A protein surface that mixes charged, polar and greasy side chains poses an awkward chemical problem. A binder gains by covering nonpolar atoms, but every polar group it strips of water needs a new partner. The site considered here, on a glycosyl transferase from Gallibacterium, presents such a mixture across helices, strands and loops. All structures and effects below are computed, and none has been confirmed by experiment.

The target sequence: MVSDVARLHALYYEGGIYLDTDMELIKPLEPLLNYQCFGCVEAKRLISIGLAGAKPCHPWIGKVLSWYKVTPFRDGYRTIANTRICSRMTELHYKVKLNGQSFELNDGMYFFPYDYFLPRRGDKGKFIITDNTIAIHHGTRLW

The starting design, a 65-residue minibinder: MLNDPRVKDSVLIEVSGRVYFFRVFKDGSVEVIELSDEDIASFSKRMRRSIALALESGKKLRRRQ

Each trial makes one or more substitutions in the baseline, meaning the best design so far. The first baseline is the starting design, which has no reliable predicted placement on the target.

In trial 1, under the D9Q variant, interaction with the target is predicted to be essentially unaffected. Replacing Asp9 with glutamine removes a negative charge from the binder's first strand. Neither version settles into a dependable pose, so there are no contacts to compare, and Asp9 stays.

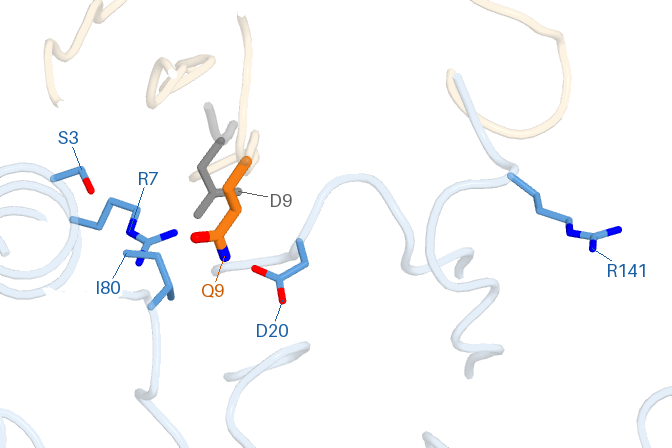
D9Q near target Ser3, Arg7 and Asp20, with the old side chain gray, the new one orange and target residues blue. Only one of the repeated predictions is pictured each time, with dashes for its possible hydrogen bonds; the discussion ignores those that don't recur across predictions.

As a result of L61F, in trial 2, predicted affinity increases. With leucine at this position in its second helix, the binder has no well-defined pose. With Phe61 it acquires one, packing against target Ile17, Leu33, Phe38, Gly53, Ala54 and Lys55, while its backbone hydrogen bonds to Lys55. A broad, rigid ring plausibly fills this largely nonpolar patch better than leucine can. L61F enters the baseline.

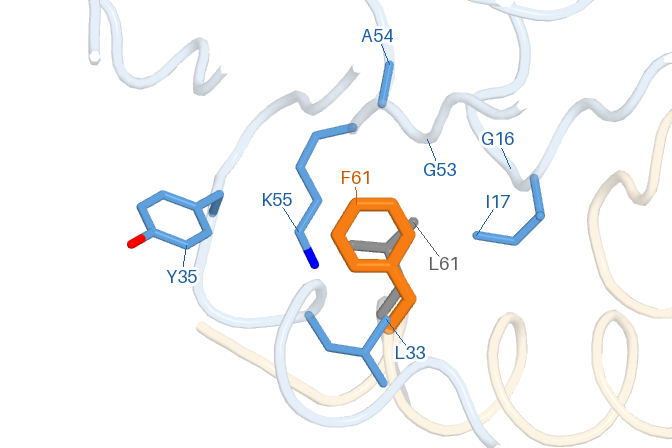
L61F among target Ile17, Leu33, Gly53, Ala54 and Lys55.

Trial 3's A54L/S57G is worth a look, because it improves predicted binding. Both positions lie in the second helix. Binder Ala54 only grazes target Ile17, Leu19 and Leu25, whereas Leu54 packs properly against Ile17 and Leu25. Binder Ser57 rests on target Leu29 and hydrogen bonds to its backbone, and glycine gives this up for faint contact with Ile17, Leu29 and Leu33. Binder Glu14 also stops packing on target Ile17. Better hydrophobic filling by leucine is an appealing explanation, but the substitutions arrive together and neither can claim the credit alone. Both are carried forward.

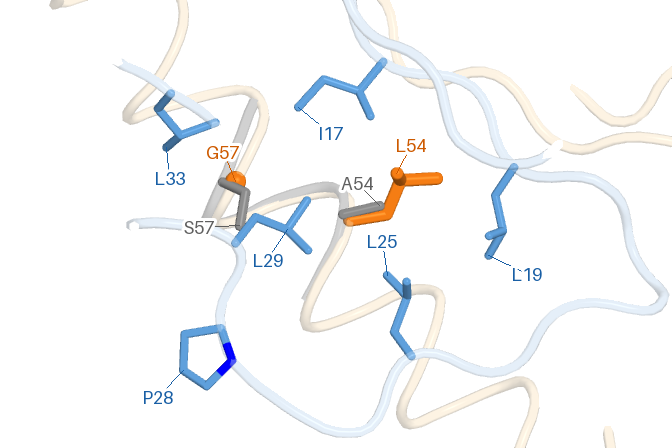
A54L/S57G beside target Ile17, Leu19, Leu25 and Leu29.

For binding to the target, G28L in trial 4 is predicted to be neutral. Glycine and leucine alike, in the binder's third strand, merely brush target Val2, so the added bulk seems to find nothing to fill. Binder Asp9 also comes near the like charge of target Asp4. The baseline keeps Gly28.

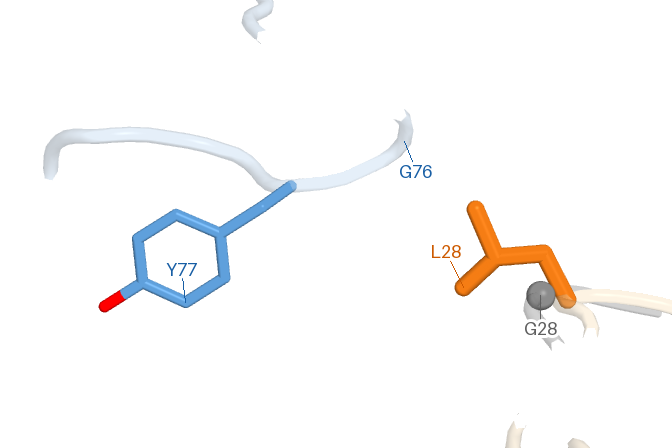
G28L with target Gly76 and Tyr77.

After L54P/K60N, in trial 5, modelled binding deteriorates sharply. In the baseline, binder Leu54 packs on target Ile17 and Leu25, and binder Lys60 lies against target Glu30 and forms a salt bridge with it. The variant has no trustworthy pose at all. Proline lacks the amide hydrogen needed within a helix and may distort this one, while asparagine cannot supply a positive charge. Either could contribute, and the pair is discarded.

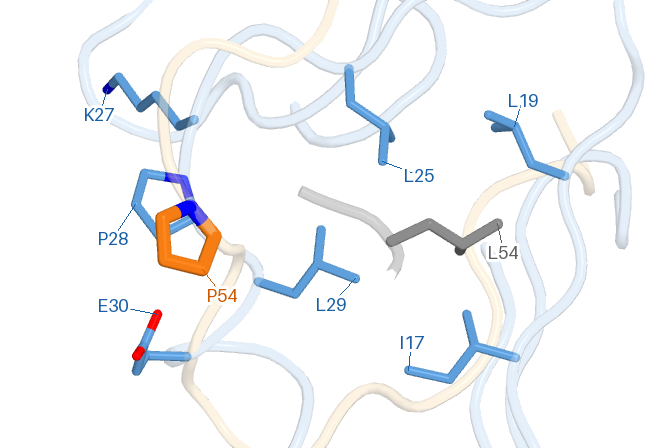
L54P laid onto the earlier design's pose, near target Ile17, Leu19 and Leu25.

In trial 6, under the V30E variant, the modelled interaction is little affected. Val30, in the binder's third strand, packs on target Val2 and Ser3. Glutamate keeps the Val2 contact and hydrogen bonds to the Ser3 backbone, while binder Met47 loses its packing on target Thr21. These changes may roughly cancel, and Val30 is retained.

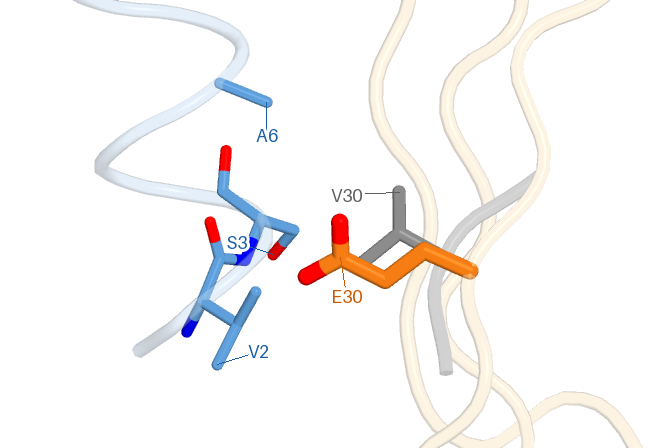
V30E next to target Val2, Ser3 and Ala6.

As a result of S50N, in trial 7, computed affinity increases. Ser50, in the binder's second helix, packs on target Leu25 and hydrogen bonds to its backbone. Asn50 keeps that bond, adds one to the backbone of target Met23, and packs on Leu19. An amide reaches farther than a hydroxyl and can both donate and accept, which probably suits these exposed backbone groups. Elsewhere, binder Arg64 gains a salt bridge with target Glu30, while binder Val11 and Leu53 stop packing on target Asp20 and Ile26, respectively. S50N joins the baseline.

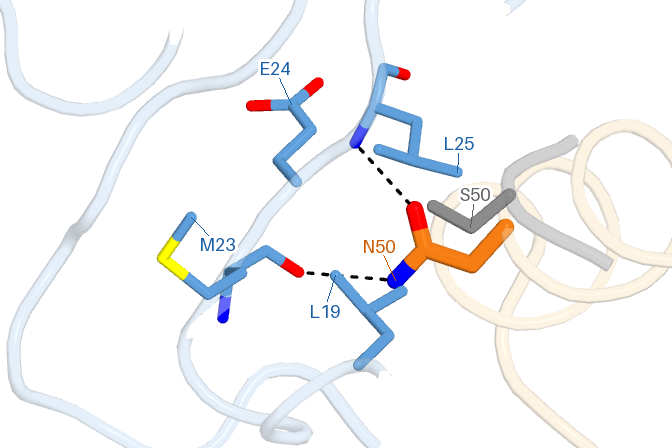
S50N alongside target Leu19, Met23, Glu24 and Leu25.

Trial 8's E14N is worth a look, because it impairs predicted binding. Glutamate and asparagine make the same backbone-to-backbone hydrogen bond from the binder's first strand to target Ile17. Farther away, binder Phe61 trades target Phe38 for Gly16, and binder Ser44 gains contact with target Trp143. These shifts do not clearly explain the loss, although asparagine's generally poor fit in strands may matter. Glu14 remains.

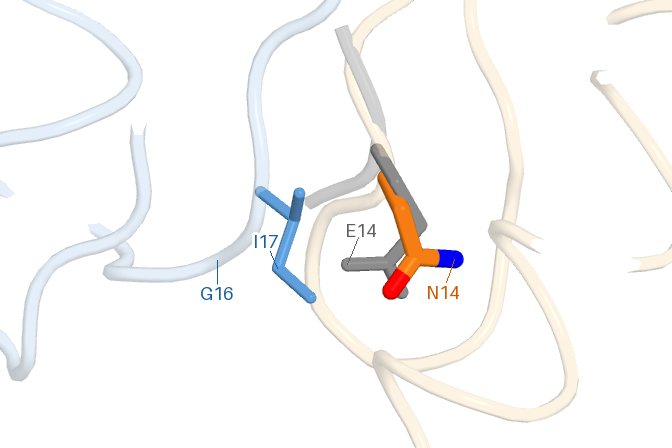
E14N opposite target Gly16 and Ile17.

For binding to the target, L2I in trial 9 is computed to be neutral. Leu2, in the binder's N-terminal loop, has no lasting target contact. Ile2 packs on target Trp143 and hydrogen bonds to it through the backbone, and binder Ser44 packs there too. Extra contacts need not bring a benefit, perhaps because ordering a loose terminus has its own cost. The baseline is unchanged.

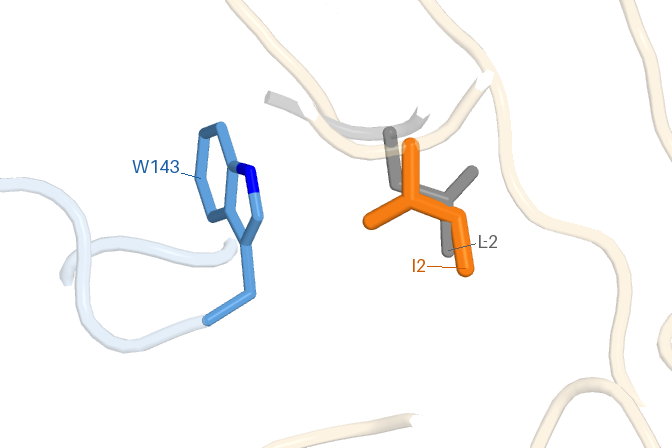
L2I beside target Trp143.

After K60R, in trial 10, predicted binding remains comparable. Lysine and arginine both form a salt bridge from the binder's second helix to target Glu30, suggesting that either positive group serves. Binder Val11 also regains its packing on target Asp20. Lys60 is kept.

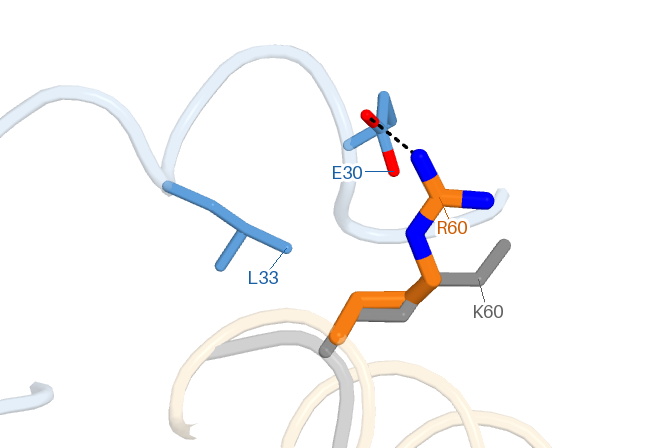
K60R near target Glu30 and Leu33.

In trial 11, under the R23Y variant, interaction with the target is expected to be about the same. Neither arginine nor tyrosine at this position in the binder's second strand touches the target consistently, which probably explains why so large a chemical change passes unnoticed. Arg23 stays.

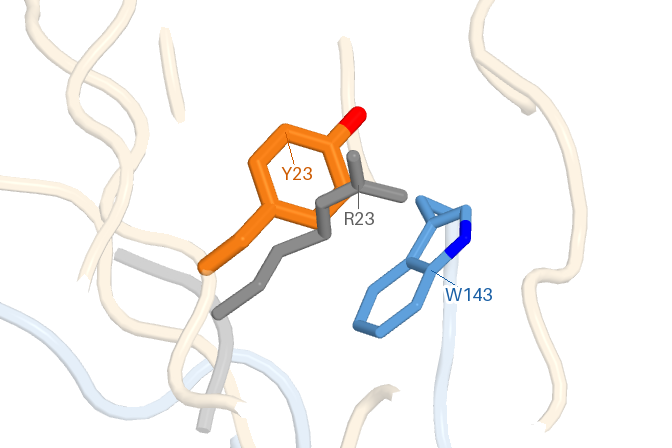
R23Y with target Trp143.

As a result of L12A, in trial 12, predicted affinity decreases. Leu12, in the binder's first strand, pairs its backbone with that of target Leu19 and lays its side chain on Thr21. Alanine preserves the pairing but loses the packing. Binder Met47 also loses contact with Thr21, while binder Val11 picks up target Asp20. The likely lesson is that strand pairing needs support from side chains packed over it. The baseline keeps Leu12.

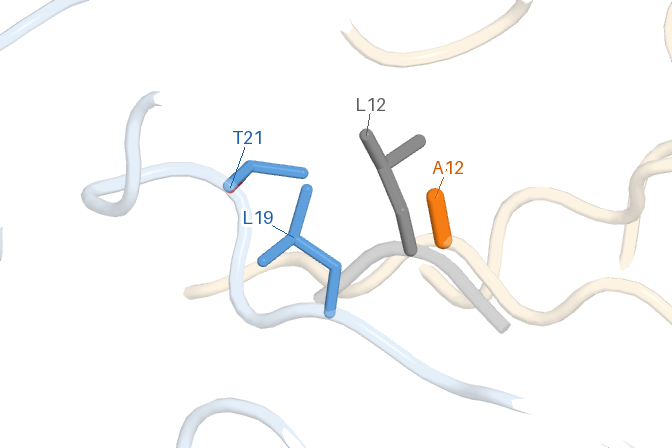
L12A against target Leu19 and Thr21.

Trial 13's L12M/Q65L is worth a look, because it weakens modelled binding. Binder Met12 repeats the alanine pattern: the backbone bond to target Leu19 survives, positions 12 and 47 both lose target Thr21, and Val11 gains target Asp20. At the binder's C-terminus, Gln65 makes a backbone hydrogen bond to target Gln36, whereas Leu65 only skims Gln36 and Lys55. The resemblance to trial 12 suggests that leucine's branched shape matters at position 12, but Q65L may share the blame. Neither substitution is kept.

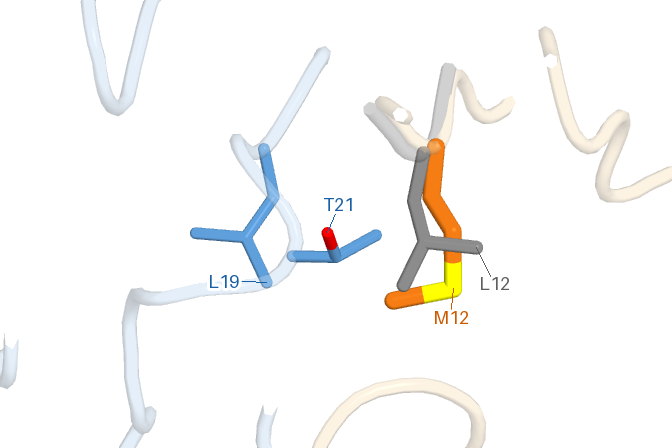
L12M against target Leu19 and Thr21.

For binding to the target, R49T in trial 14 is predicted to be neutral. Arg49, in the binder's second helix, forms a salt bridge with target Glu24, while threonine makes only glancing contact with Leu25. Ion pairs often yield little net gain because water solvates the separate charges so well, and that may apply here. Arg49 is retained.

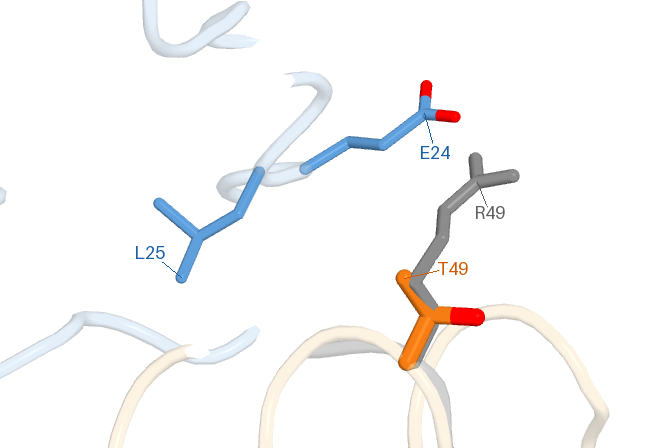
R49T near target Glu24 and Leu25.

After F43M, in trial 15, computed binding remains comparable. Phe43, in a binder loop, packs on target Trp143, and methionine makes no persistent contact. Together with trial 9, this suggests that touching Trp143 counts for little. Phe43 stays in the baseline.

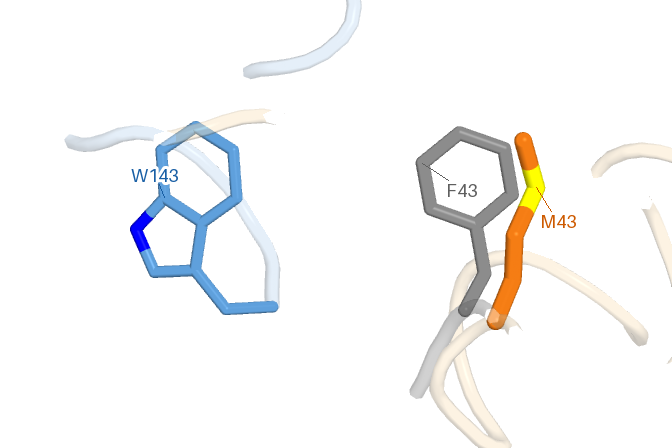
F43M beside target Trp143.

In trial 16, under the F61Y variant, the predicted interaction is essentially unaffected. Binder Tyr61 preserves the ring's packing and the backbone bond to target Lys55, and adds hydrogen bonds to the backbone of target Tyr35, Gln36 and Ala54. Those bonds may only repay the cost of removing water from the hydroxyl, leaving the ring as the useful feature. Phe61 is kept.

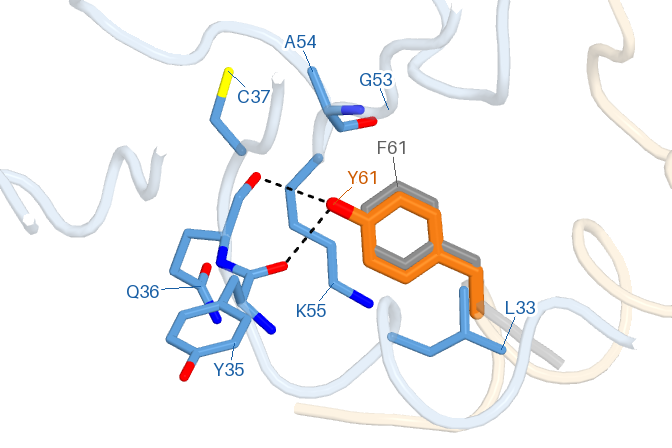
F61Y among target Leu33, Tyr35, Gln36, Ala54 and Lys55.

As a result of V24N, in trial 17, modelled affinity increases. Val24, in the binder's second strand, has no stable contact with the target. Asn24 packs on target Ser3 and hydrogen bonds to it, plausibly because an amide offers the serine a polar partner that valine cannot. Binder Val11 also resumes packing on target Asp20. V24N is carried forward.

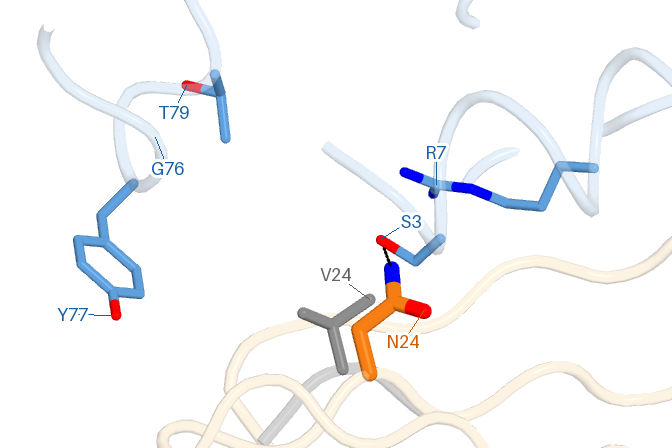
V24N near target Ser3, Arg7 and Tyr77.

Trial 18's R64Q is worth a look, because it hardly moves predicted binding. Arg64, in the binder's C-terminal loop, forms a salt bridge with target Glu30 and a hydrogen bond with Asn34. Glutamine loses both but keeps the packing on target Leu33 and the backbone bond to Lys55, while binder Leu2 gains contact with target Trp143. The charge may be dispensable because binder Lys60 already pairs with Glu30. Arg64 remains.

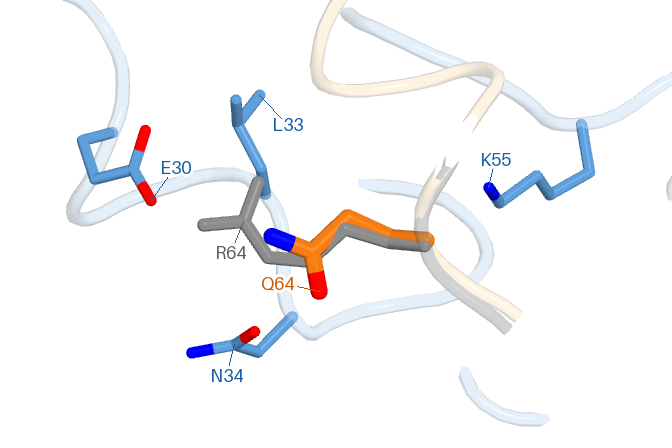
R64Q with target Glu30, Leu33, Asn34 and Lys55.

For binding to the target, V11A in trial 19 is predicted to be beneficial. Val11, in the binder's first strand, packs on target Arg7, Tyr18 and Asp20. Alanine keeps Arg7 and Tyr18 and withdraws from Asp20. A smaller side chain may relieve crowding or leave the carboxylate better hydrated. That inference is tentative, since the Asp20 contact has accompanied gains, losses and ties in earlier trials. V11A enters the baseline.

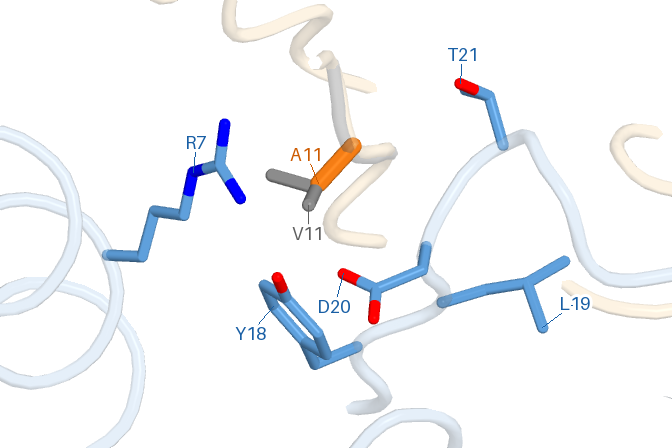
V11A facing target Arg7, Tyr18 and Asp20.

The best design overall carries V11A/V24N/S50N/A54L/S57G/L61F. Its predicted binding is far better than that of the starting design, and its interface is modelled with confidence.

The final sequence: MLNDPRVKDSALIEVSGRVYFFRNFKDGSVEVIELSDEDIASFSKRMRRNIALLLEGGKKFRRRQ

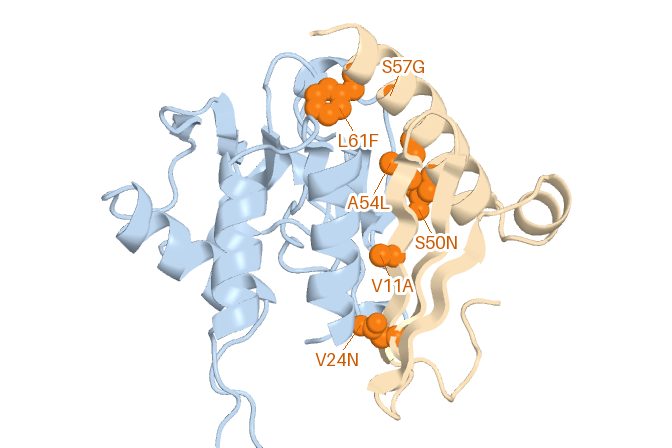
The whole final complex, with the target pale blue, the binder pale orange and the side chains that differ from the start as orange spheres.

On this target, the predictions favor a binder that combines strand pairing with a well-packed helix. The binder's first strand pairs through the backbones of Ser10, Leu12 and Glu14 with target Thr21, Leu19 and Ile17. Along it, the preference is for a small residue at position 11, leucine at 12 to cover target Thr21, and glutamate over asparagine at 14. In the second helix, they favor an aromatic ring at binder position 61, either phenylalanine or tyrosine, against the patch around target Ile17, Leu33 and Ala54. Leucine at binder position 54 covers target Ile17, Leu19 and Leu25, though its benefit is seen only together with Gly57. Asparagine suits binder position 50, facing the backbone of target Met23 and Leu25, and position 24, facing target Ser3. Lysine or arginine at binder position 60 complements target Glu30.

The predictions argue against trimming binder Leu12 to alanine, against E14N, and against the combinations L12M/Q65L and, above all, L54P/K60N. They show little reward for extra contact with target Trp143 and little dependence on the individual salt bridges made by binder Arg49 and Arg64.